# Side-chain swaps in a minibinder against a UPF0175 family protein

The target was a UPF0175 family protein from Acidobacteriota, and the binder a helical design of 94 residues.

Target sequence: MDTVNVALPSALLKAAKLEEKNLSQEAARLLALELYREDKVSLERAAELCQTALAAFMDFAAKHGVPPLRYSLEDLEEERRSTDRLQV

Starting design: MSKEEEVKELMEKLKKLSKTKKMKKFIKMIERLLESGSDVSALKNALEFKLPAIEGLLKILKKPPSDPLTEEEIQFVKEKYGEEIAERLIKIHQ

Folding the sequences together gives this model.
Amino acid sequence: MDTVNVALPSALLKAAKLEEKNLSQEAARLLALELYREDKVSLERAAELCQTALAAFMDFAAKHGVPPLRYSLEDLEEERRSTDRLQV
Amino acid sequence: MSKEEEVKELMEKLKKLSKTKKMKKFIKMIERLLESGSDVSALKNALEFKLPAIEGLLKILKKPPSDPLTEEEIQFVKEKYGEEIAERLIKIHQ
Repeated sequence: MDTVNVALPSALLKAAKLEEKNLSQEAARLLALELYREDKVSLERAAELCQTALAAFMDFAAKHGVPPLRYSLEDLEEERRSTDRLQV
Repeated sequence: MSKEEEVKELMEKLKKLSKTKKMKKFIKMIERLLESGSDVSALKNALEFKLPAIEGLLKILKKPPSDPLTEEEIQFVKEKYGEEIAERLIKIHQ
């Protein structure tokens, strides 16, 4: 597995009161989530990049307020067309 | 009711709400995850978060174009779908 190490200010870690054993995994999940939120990767690719099972990543995204199904403008138009044809 | 049954019930609600290609692809992904023995609790939580987001969007899409979005509807769409989607809906419902 190719990984990189980063130096972080110790004051940041102290202020966050995070235990280091989970920091690398949590950071990877947060970065992957940001890539997904910006629509740079699919949900499946984001989960893969942070080595998290897809179901667990979907739950993680939901807990951070990011829906597990993002819409493009094209997706919105498809929903609009479909809604015009549906009875309610 | 088991959690697997709850997930299936949520999926049926989504199928009823939307027949789009995007929704069908999402439903197939969930079905595959259930069949592969994925964490059912995680799937349930994710679906419970998604359902209100799509329900709210569909309510907005059913508004006549002559009925502008309220401030609450605008904030909802910005939060759940982002600025680009919100701007498009505001323009449609002027």

All structures and outcomes here came from computational predictions of the interface, and none was measured.

In the starting design, the first baseline, binder helix 2 laid Met23, Phe26, Met29, Ile30 and Leu33 across a nonpolar patch formed by target Leu54, Met58, Pro68 and Leu69. Helix 3 ran from target Ala55 past the Gly65–Tyr71 loop to Thr83. Helix 4 touched target Tyr71, and helix 5 covered target Leu73 and Leu76.

## Trial 1: F49V/I54L

Were the binder to take on F49V/I54L, the predicted result would be a loss of binding. On helix 3, Phe49 had covered target Ala62, Gly65, Val66 and Pro67, whereas the shorter valine found no stable partner. Leu54 of the binder rested on target Tyr71, which isoleucine had only grazed, but binder Arg88 and Leu89 left target Leu76. The baseline stayed.

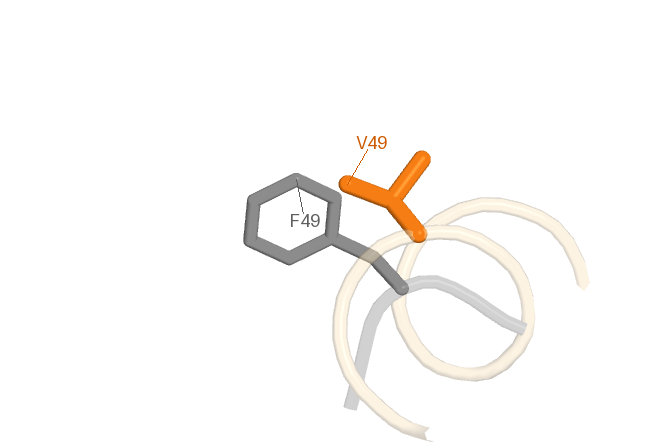
F49V with the old binder laid onto the new pose, old side chain gray and new orange; target residues, blue in other close-ups, are too distant to be drawn. Here and below, any dashes link polar atoms that lie close in one sampled model; some don't hold up in repeat predictions, and the text doesn't count them.

## Trial 2: M23E/F26L

Once M23E/F26L was introduced, the binder was predicted to bind far more loosely, and the pair was dropped. On helix 2, Met23 had touched target Leu69, and Phe26 target Met58, Pro68 and Leu69. The variant could not be placed reliably, so its contacts were unknown. A new charge and a smaller side chain plausibly suited this greasy patch poorly.

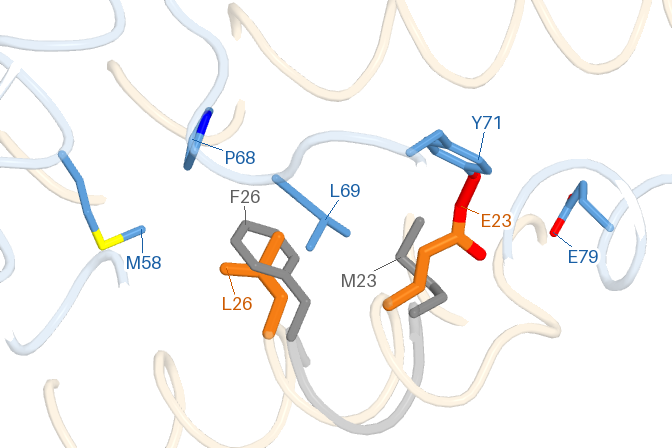
F26L and M23E with target Met58, Pro68, Leu69, Tyr71 and Glu79.

## Trial 3: L43Q/F49N

L43Q/F49N appeared highly detrimental to predicted binding and was not kept. Both swaps made helix 3 more polar. Gln43 met target Met58 where leucine had met Ala55, and Asn49 retained none of the ring's contacts. Binder Phe26 and Leu33 also came off target Met58 and Leu54, suggesting a wider loosening of the nonpolar interface.

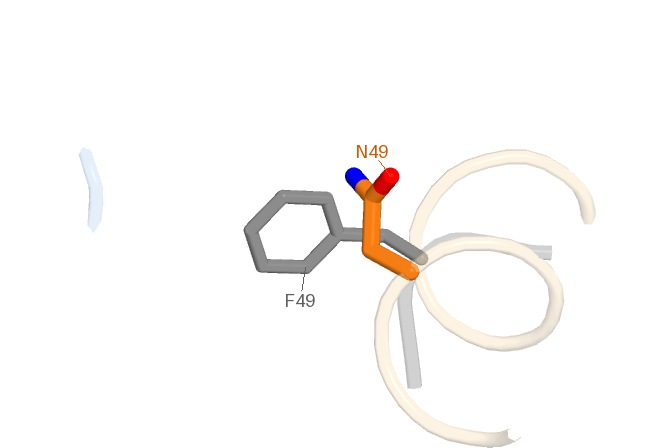
F49N with the old binder laid onto the new pose and no target residue near enough to draw.

## Trial 4: K62F/E84R

With K62F/E84R, the computed result was weaker binding. Phe62 on helix 3 extended lysine's contact with target Thr83 to Glu79 and Arg80, while Arg84 on helix 5 lost glutamate's contact with target Leu73. The added aromatic surface apparently did not offset the pair's costs, and the baseline stood.

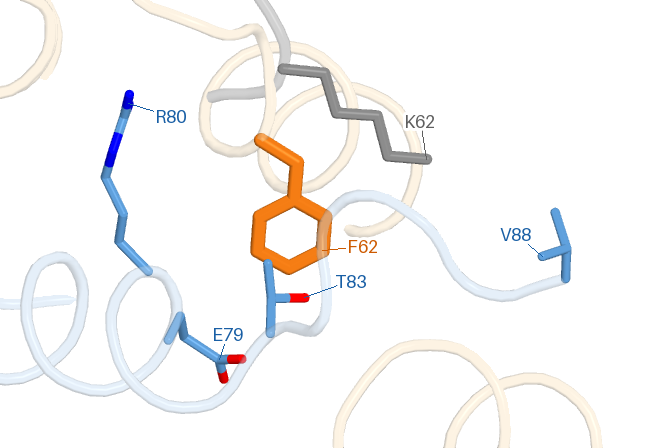
K62F with target Glu79, Arg80, Thr83 and Val88.

## Trial 5: M29L/L61E

Carrying M29L/L61E, the modelled binder held the target more loosely. Leu29 on helix 2 kept target Leu54 but traded Met58 for Glu44. On helix 3, Glu61 formed a salt bridge with target Arg80, where leucine had lain against Glu79 and Arg80. Packing on target Pro67, Leu69 and Tyr71 thinned, perhaps outweighing the charge pair. Neither swap was kept.

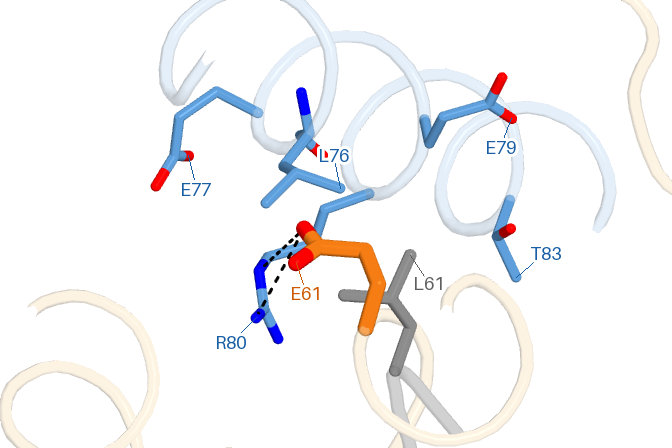
L61E with target Leu76, Glu77, Glu79, Arg80 and Thr83.

## Trial 6: K19E/F49E

K19E/F49E looked detrimental to computed binding and was set aside. Binder loop residue 19 went from brushing target Ser82 to having no lasting contact. Glu49 only skimmed target Ala62, and a carboxylate was probably a poor match for the largely nonpolar surface that phenylalanine had covered.

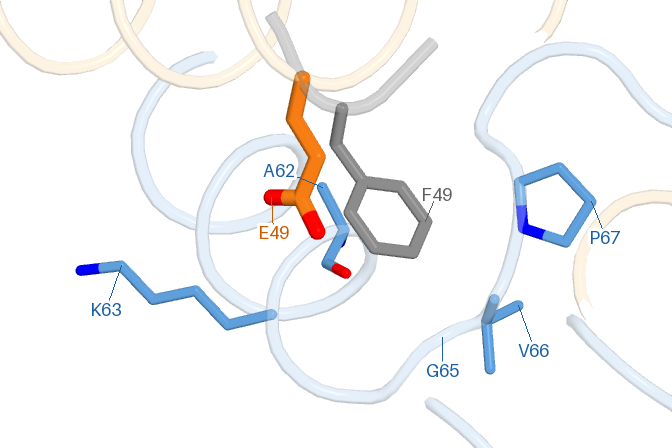
F49E with target Ala62, Lys63, Gly65, Val66 and Pro67.

## Trial 7: A42L/F49W

Were the binder to take on A42L/F49W, essentially no change in binding would be expected. On helix 3, Leu42 added target Ala56 to alanine's contacts with Ala55 and Asp59. Trp49 held target Ala62 and Pro67 but exchanged Gly65 and Val66 for Pro68. The extra bulk seemed tolerated without benefit, so the baseline remained.

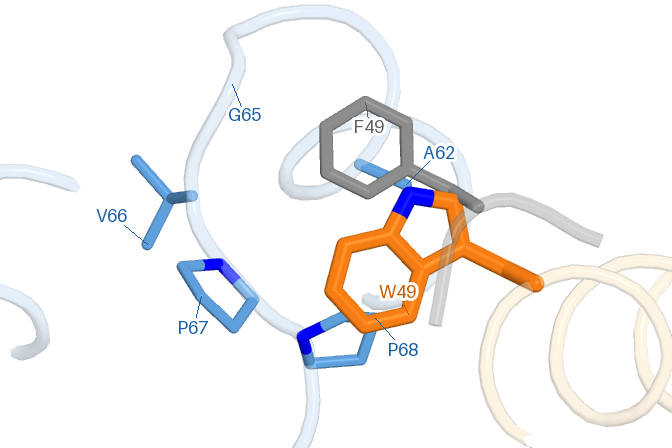
F49W with target Ala62, Gly65, Val66, Pro67 and Pro68.

## Trial 8: F49V/K50Q

Once F49V/K50Q was introduced, the binder was predicted to bind far more tightly, and this became the baseline. On helix 3, Val49 retained only target Ala62. Gln50 preserved lysine's packing and backbone hydrogen bond with target Leu69 and added Pro68. Binder Ala53 and Lys80 reached target Pro67, though binder Arg88 lost its salt bridge to target Glu77.

A neutral amide may be easier than a charged amine to bury against this loop. F49V had fared worse alongside I54L, which hinted at a role for Gln50, but neither swap was tested alone.

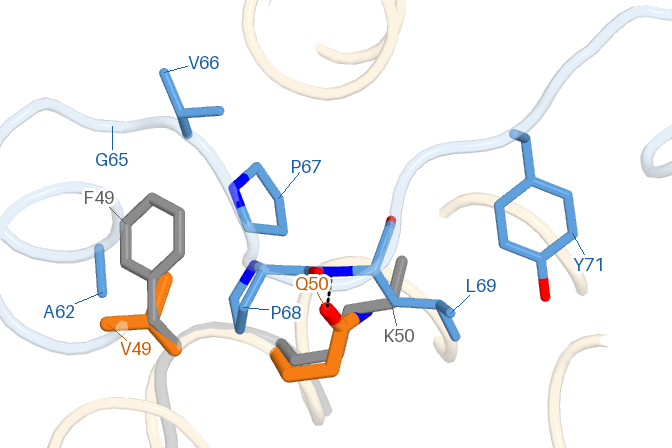
K50Q and F49V with target Ala62, Gly65 through Leu69, and Tyr71.

## Trial 9: L33F/V49A

L33F/V49A appeared strongly detrimental to modelled binding and was dropped. Phe33 on helix 2 spread from target Leu54 onto Ala55 and Met58, while binder Phe26 and Ile30 lost that methionine, possibly crowded out by the new ring. Ala49 also gave up valine's contact with target Ala62, so either swap could have been responsible.

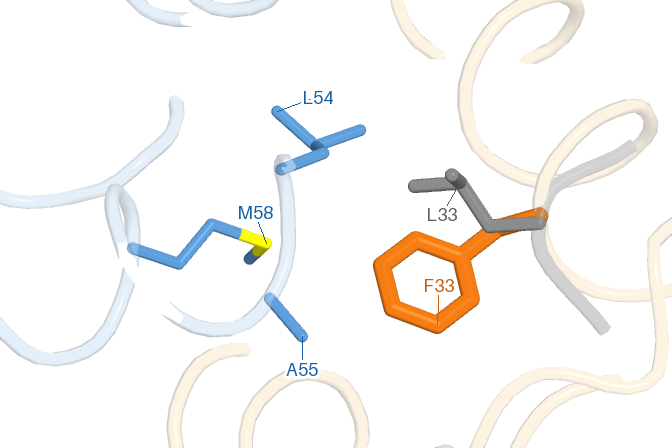
L33F with target Leu54, Ala55 and Met58.

## Trial 10: L33V/K63Q

With L33V/K63Q, the predicted result was a loss of binding. Val33 still touched target Leu54, and binder loop residue 63 had no persistent contact in either form. Binder Ile30 and Leu43, however, lost target Met58 and Ala55 respectively. The shorter, branched valine may have seated helix 2 less well. The baseline was unchanged.

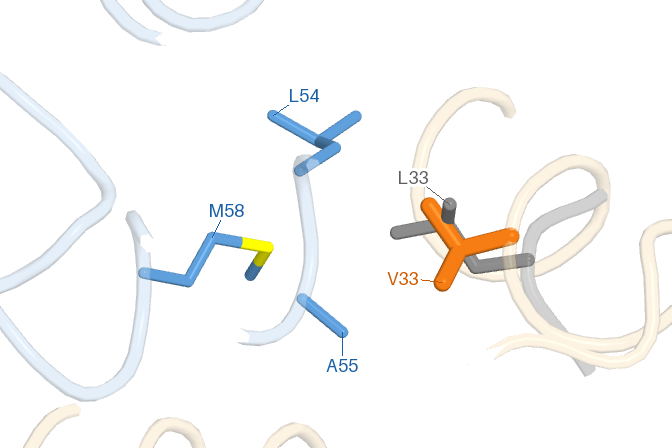
L33V with target Leu54, Ala55 and Met58.

## Trial 11: A46G/Y81L

Given A46G/Y81L, the modelled binder held the target far more loosely. Ala46 on helix 3 had sat against target Met58, whereas glycine merely grazed Pro68. On helix 4, Leu81 met target Leu76 instead of Tyr71. The binder shifted, and its Phe26 and Ile30 left target Met58. Glycine's flexibility or the missing ring could have unsettled the fit, and both swaps were discarded.

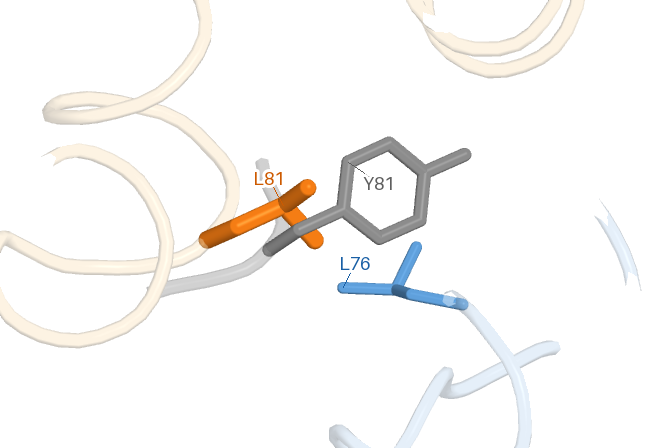
Y81L with target Leu76, the old binder laid onto the new pose.

## Trial 12: A42R/R88K

A42R/R88K appeared inconsequential for predicted binding and was not carried forward. Arg42 on helix 3 traded target Ala55 for Ala56 and formed a salt bridge with Asp59. Lys88 on helix 5 lay on target Leu73 and Leu76 as arginine had. Surface salt bridges compete with water, which might explain the lack of gain.

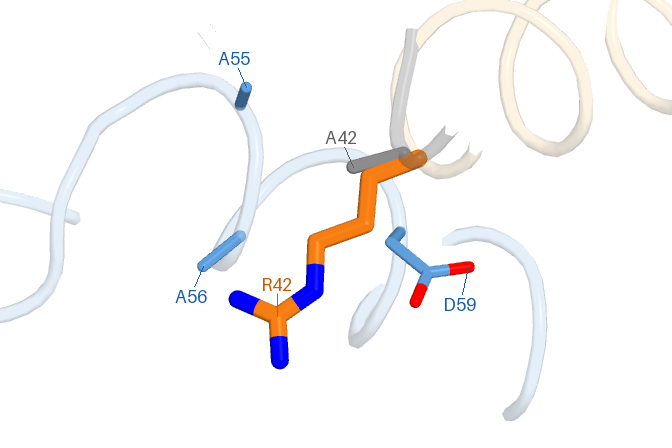
A42R with target Ala55, Ala56 and Asp59.

## Trial 13: K22H/I85Y

Were the binder to take on K22H/I85Y, predicted binding would stay about the same. His22 on helix 2 kept the hydrogen bond to the backbone of target Arg70 and gained Tyr71, but lost the salt bridge to Asp75. Tyr85 on helix 5 exchanged packing on target Tyr71 for a hydrogen bond to Glu77. Gains and losses seemed to cancel, and the baseline held.

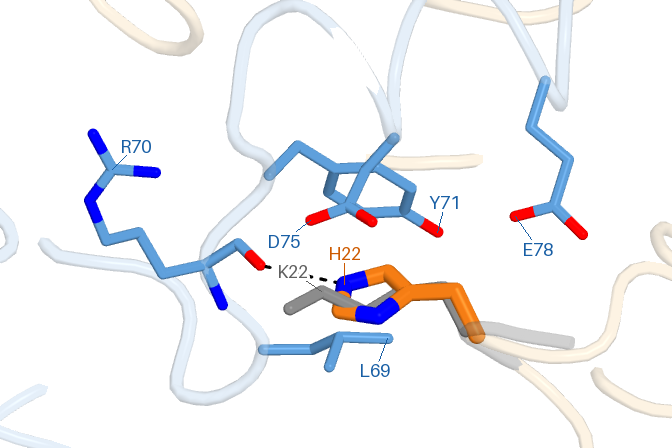
K22H with target Leu69, Arg70, Tyr71, Asp75 and Glu78.

## Trial 14: S18T/L58R

Once S18T/L58R was introduced, the binder was expected to bind much as before. Thr18 in the binder loop kept serine's hydrogen bond to target Glu79 and added packing there. On helix 3, Leu58 had hardly reached the target, whereas arginine made a salt bridge to target Glu79 and a hydrogen bond to Ser82. These additions did not explain the flat result. Neither swap was retained.

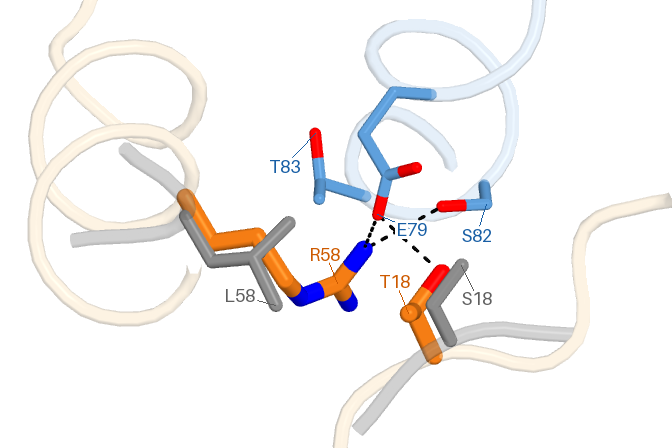
L58R and S18T with target Glu79, Ser82 and Thr83.

## Trial 15: L58E/Y81F

L58E/Y81F looked neutral for computed binding, leaving the baseline in place. Glu58 hydrogen-bonded to target Thr83 but sat near the like charge of Glu79. Phe81 on helix 4 kept tyrosine's contact with target Tyr71, suggesting that the hydroxyl was dispensable. Binder position 58 seemed to tolerate either charge.

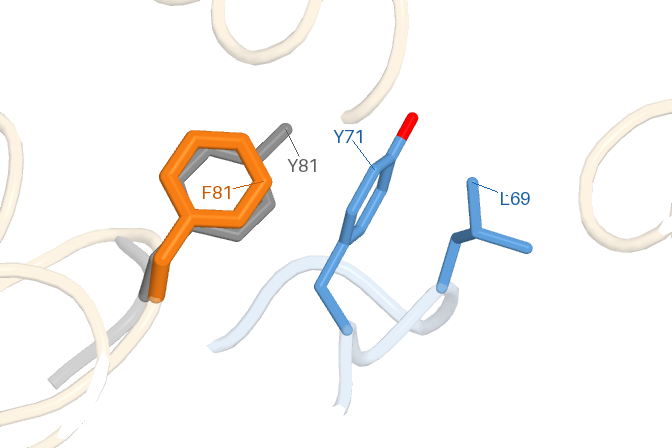
Y81F with target Leu69 and Tyr71.

## Trial 16: L33R/I92D

With L33R/I92D, the modelled result was weaker binding, and the pair was dropped. Arg33 on helix 2 still lay on target Leu54, but brought a charge to a nonpolar patch. Asp92 on helix 5 replaced isoleucine's packing on target Arg80 with a salt bridge, while approaching the negative target Glu77. Either mismatch could have contributed.

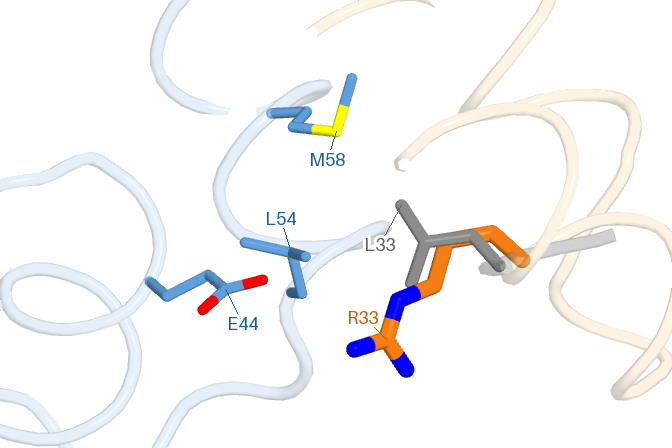
L33R with target Glu44, Leu54 and Met58.

## Trial 17: F26S/L58M

Carrying F26S/L58M, the binder was predicted to bind more loosely. Ser26 kept target Leu69 but lost Met58 and Pro68, and its helix 2 neighbours Lys22, Met23 and Ile30 also shed contacts. On helix 3, the new methionine settled against target Glu79, which leucine had only brushed. Losing the ring seemed the likelier cost, and the baseline stayed.

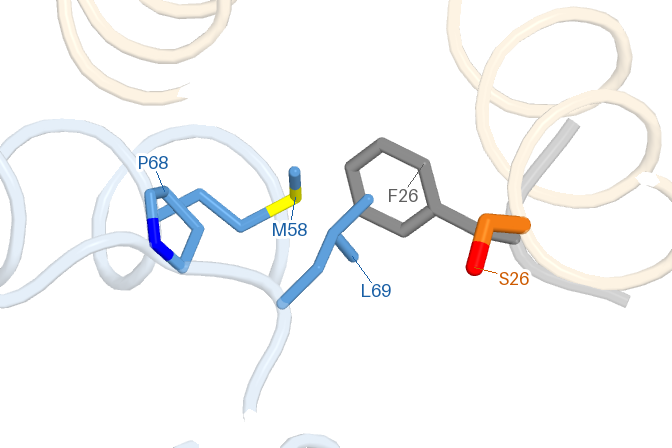
F26S with target Met58, Pro68 and Leu69.

## Trial 18: A53W/K80F

A53W/K80F appeared beneficial to predicted binding and became the baseline. Both old side chains had touched only target Pro67. Trp53 on helix 3 now covered target Ala62, Gly65, Val66 and Pro67, the surface once held by binder Phe49, and Phe80 on helix 4 lay on target Gly65 and Pro67. Binder Tyr81 moved from target Tyr71 to Pro67. Flat rings stack well on proline and glycine backbone, which plausibly explained the pair's gain.

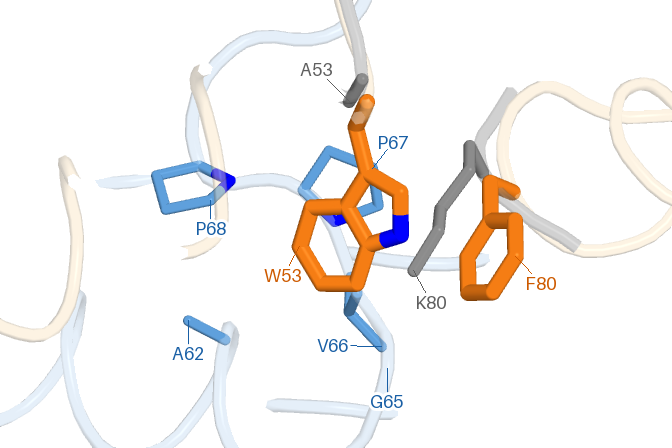
A53W and K80F with target Ala62, Gly65, Val66, Pro67 and Pro68.

## The final design and what this target wants

The best design carried F49V/K50Q/A53W/K80F and was predicted to bind far better than the start, with a confidently modelled interface.

Final sequence: MSKEEEVKELMEKLKKLSKTKKMKKFIKMIERLLESGSDVSALKNALEVQLPWIEGLLKILKKPPSDPLTEEEIQFVKEFYGEEIAERLIKIHQ

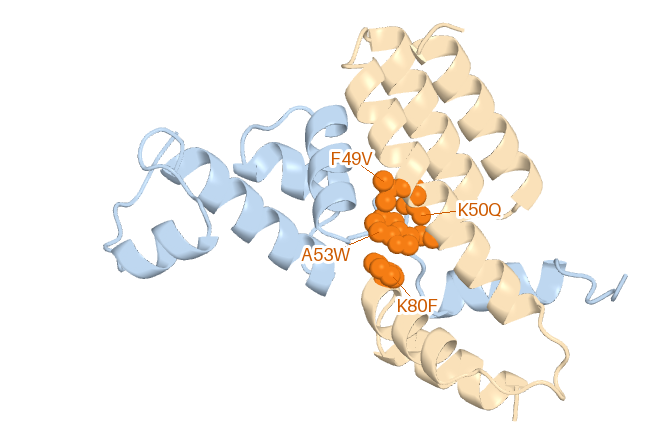
The whole final complex, target pale blue and binder pale orange, with side chains that differ from the start as orange spheres.

The predictions favored close cover of the target's Gly65–Leu69 loop: aromatic rings at binder positions 53 and 80, and valine at 49 together with a glutamine at 50 that hydrogen-bonded to the target backbone. They also favored a nonpolar face against target Leu54, Met58 and Leu69, built from binder Met23, Phe26, Met29, Ile30, Leu33, Leu43 and Ala46. Along the target's last helix, the favored design kept nonpolar binder Leu61, Ile85, Leu89 and Ile92, with polar links from binder Ser18 and Thr20 to target Glu79 and from binder Lys22 to target Asp75.

Because swaps came in pairs, single-position lessons remained inferences. The predictions disfavored variants that shrank binder Phe26, replaced Leu33, made position 49 polar, or combined glycine at 46 with loss of the ring at 81. No variant with a new salt bridge from binder position 42, 58, 61 or 92 improved, so the predictions favored uncharged packing around the target loop over added charge pairs.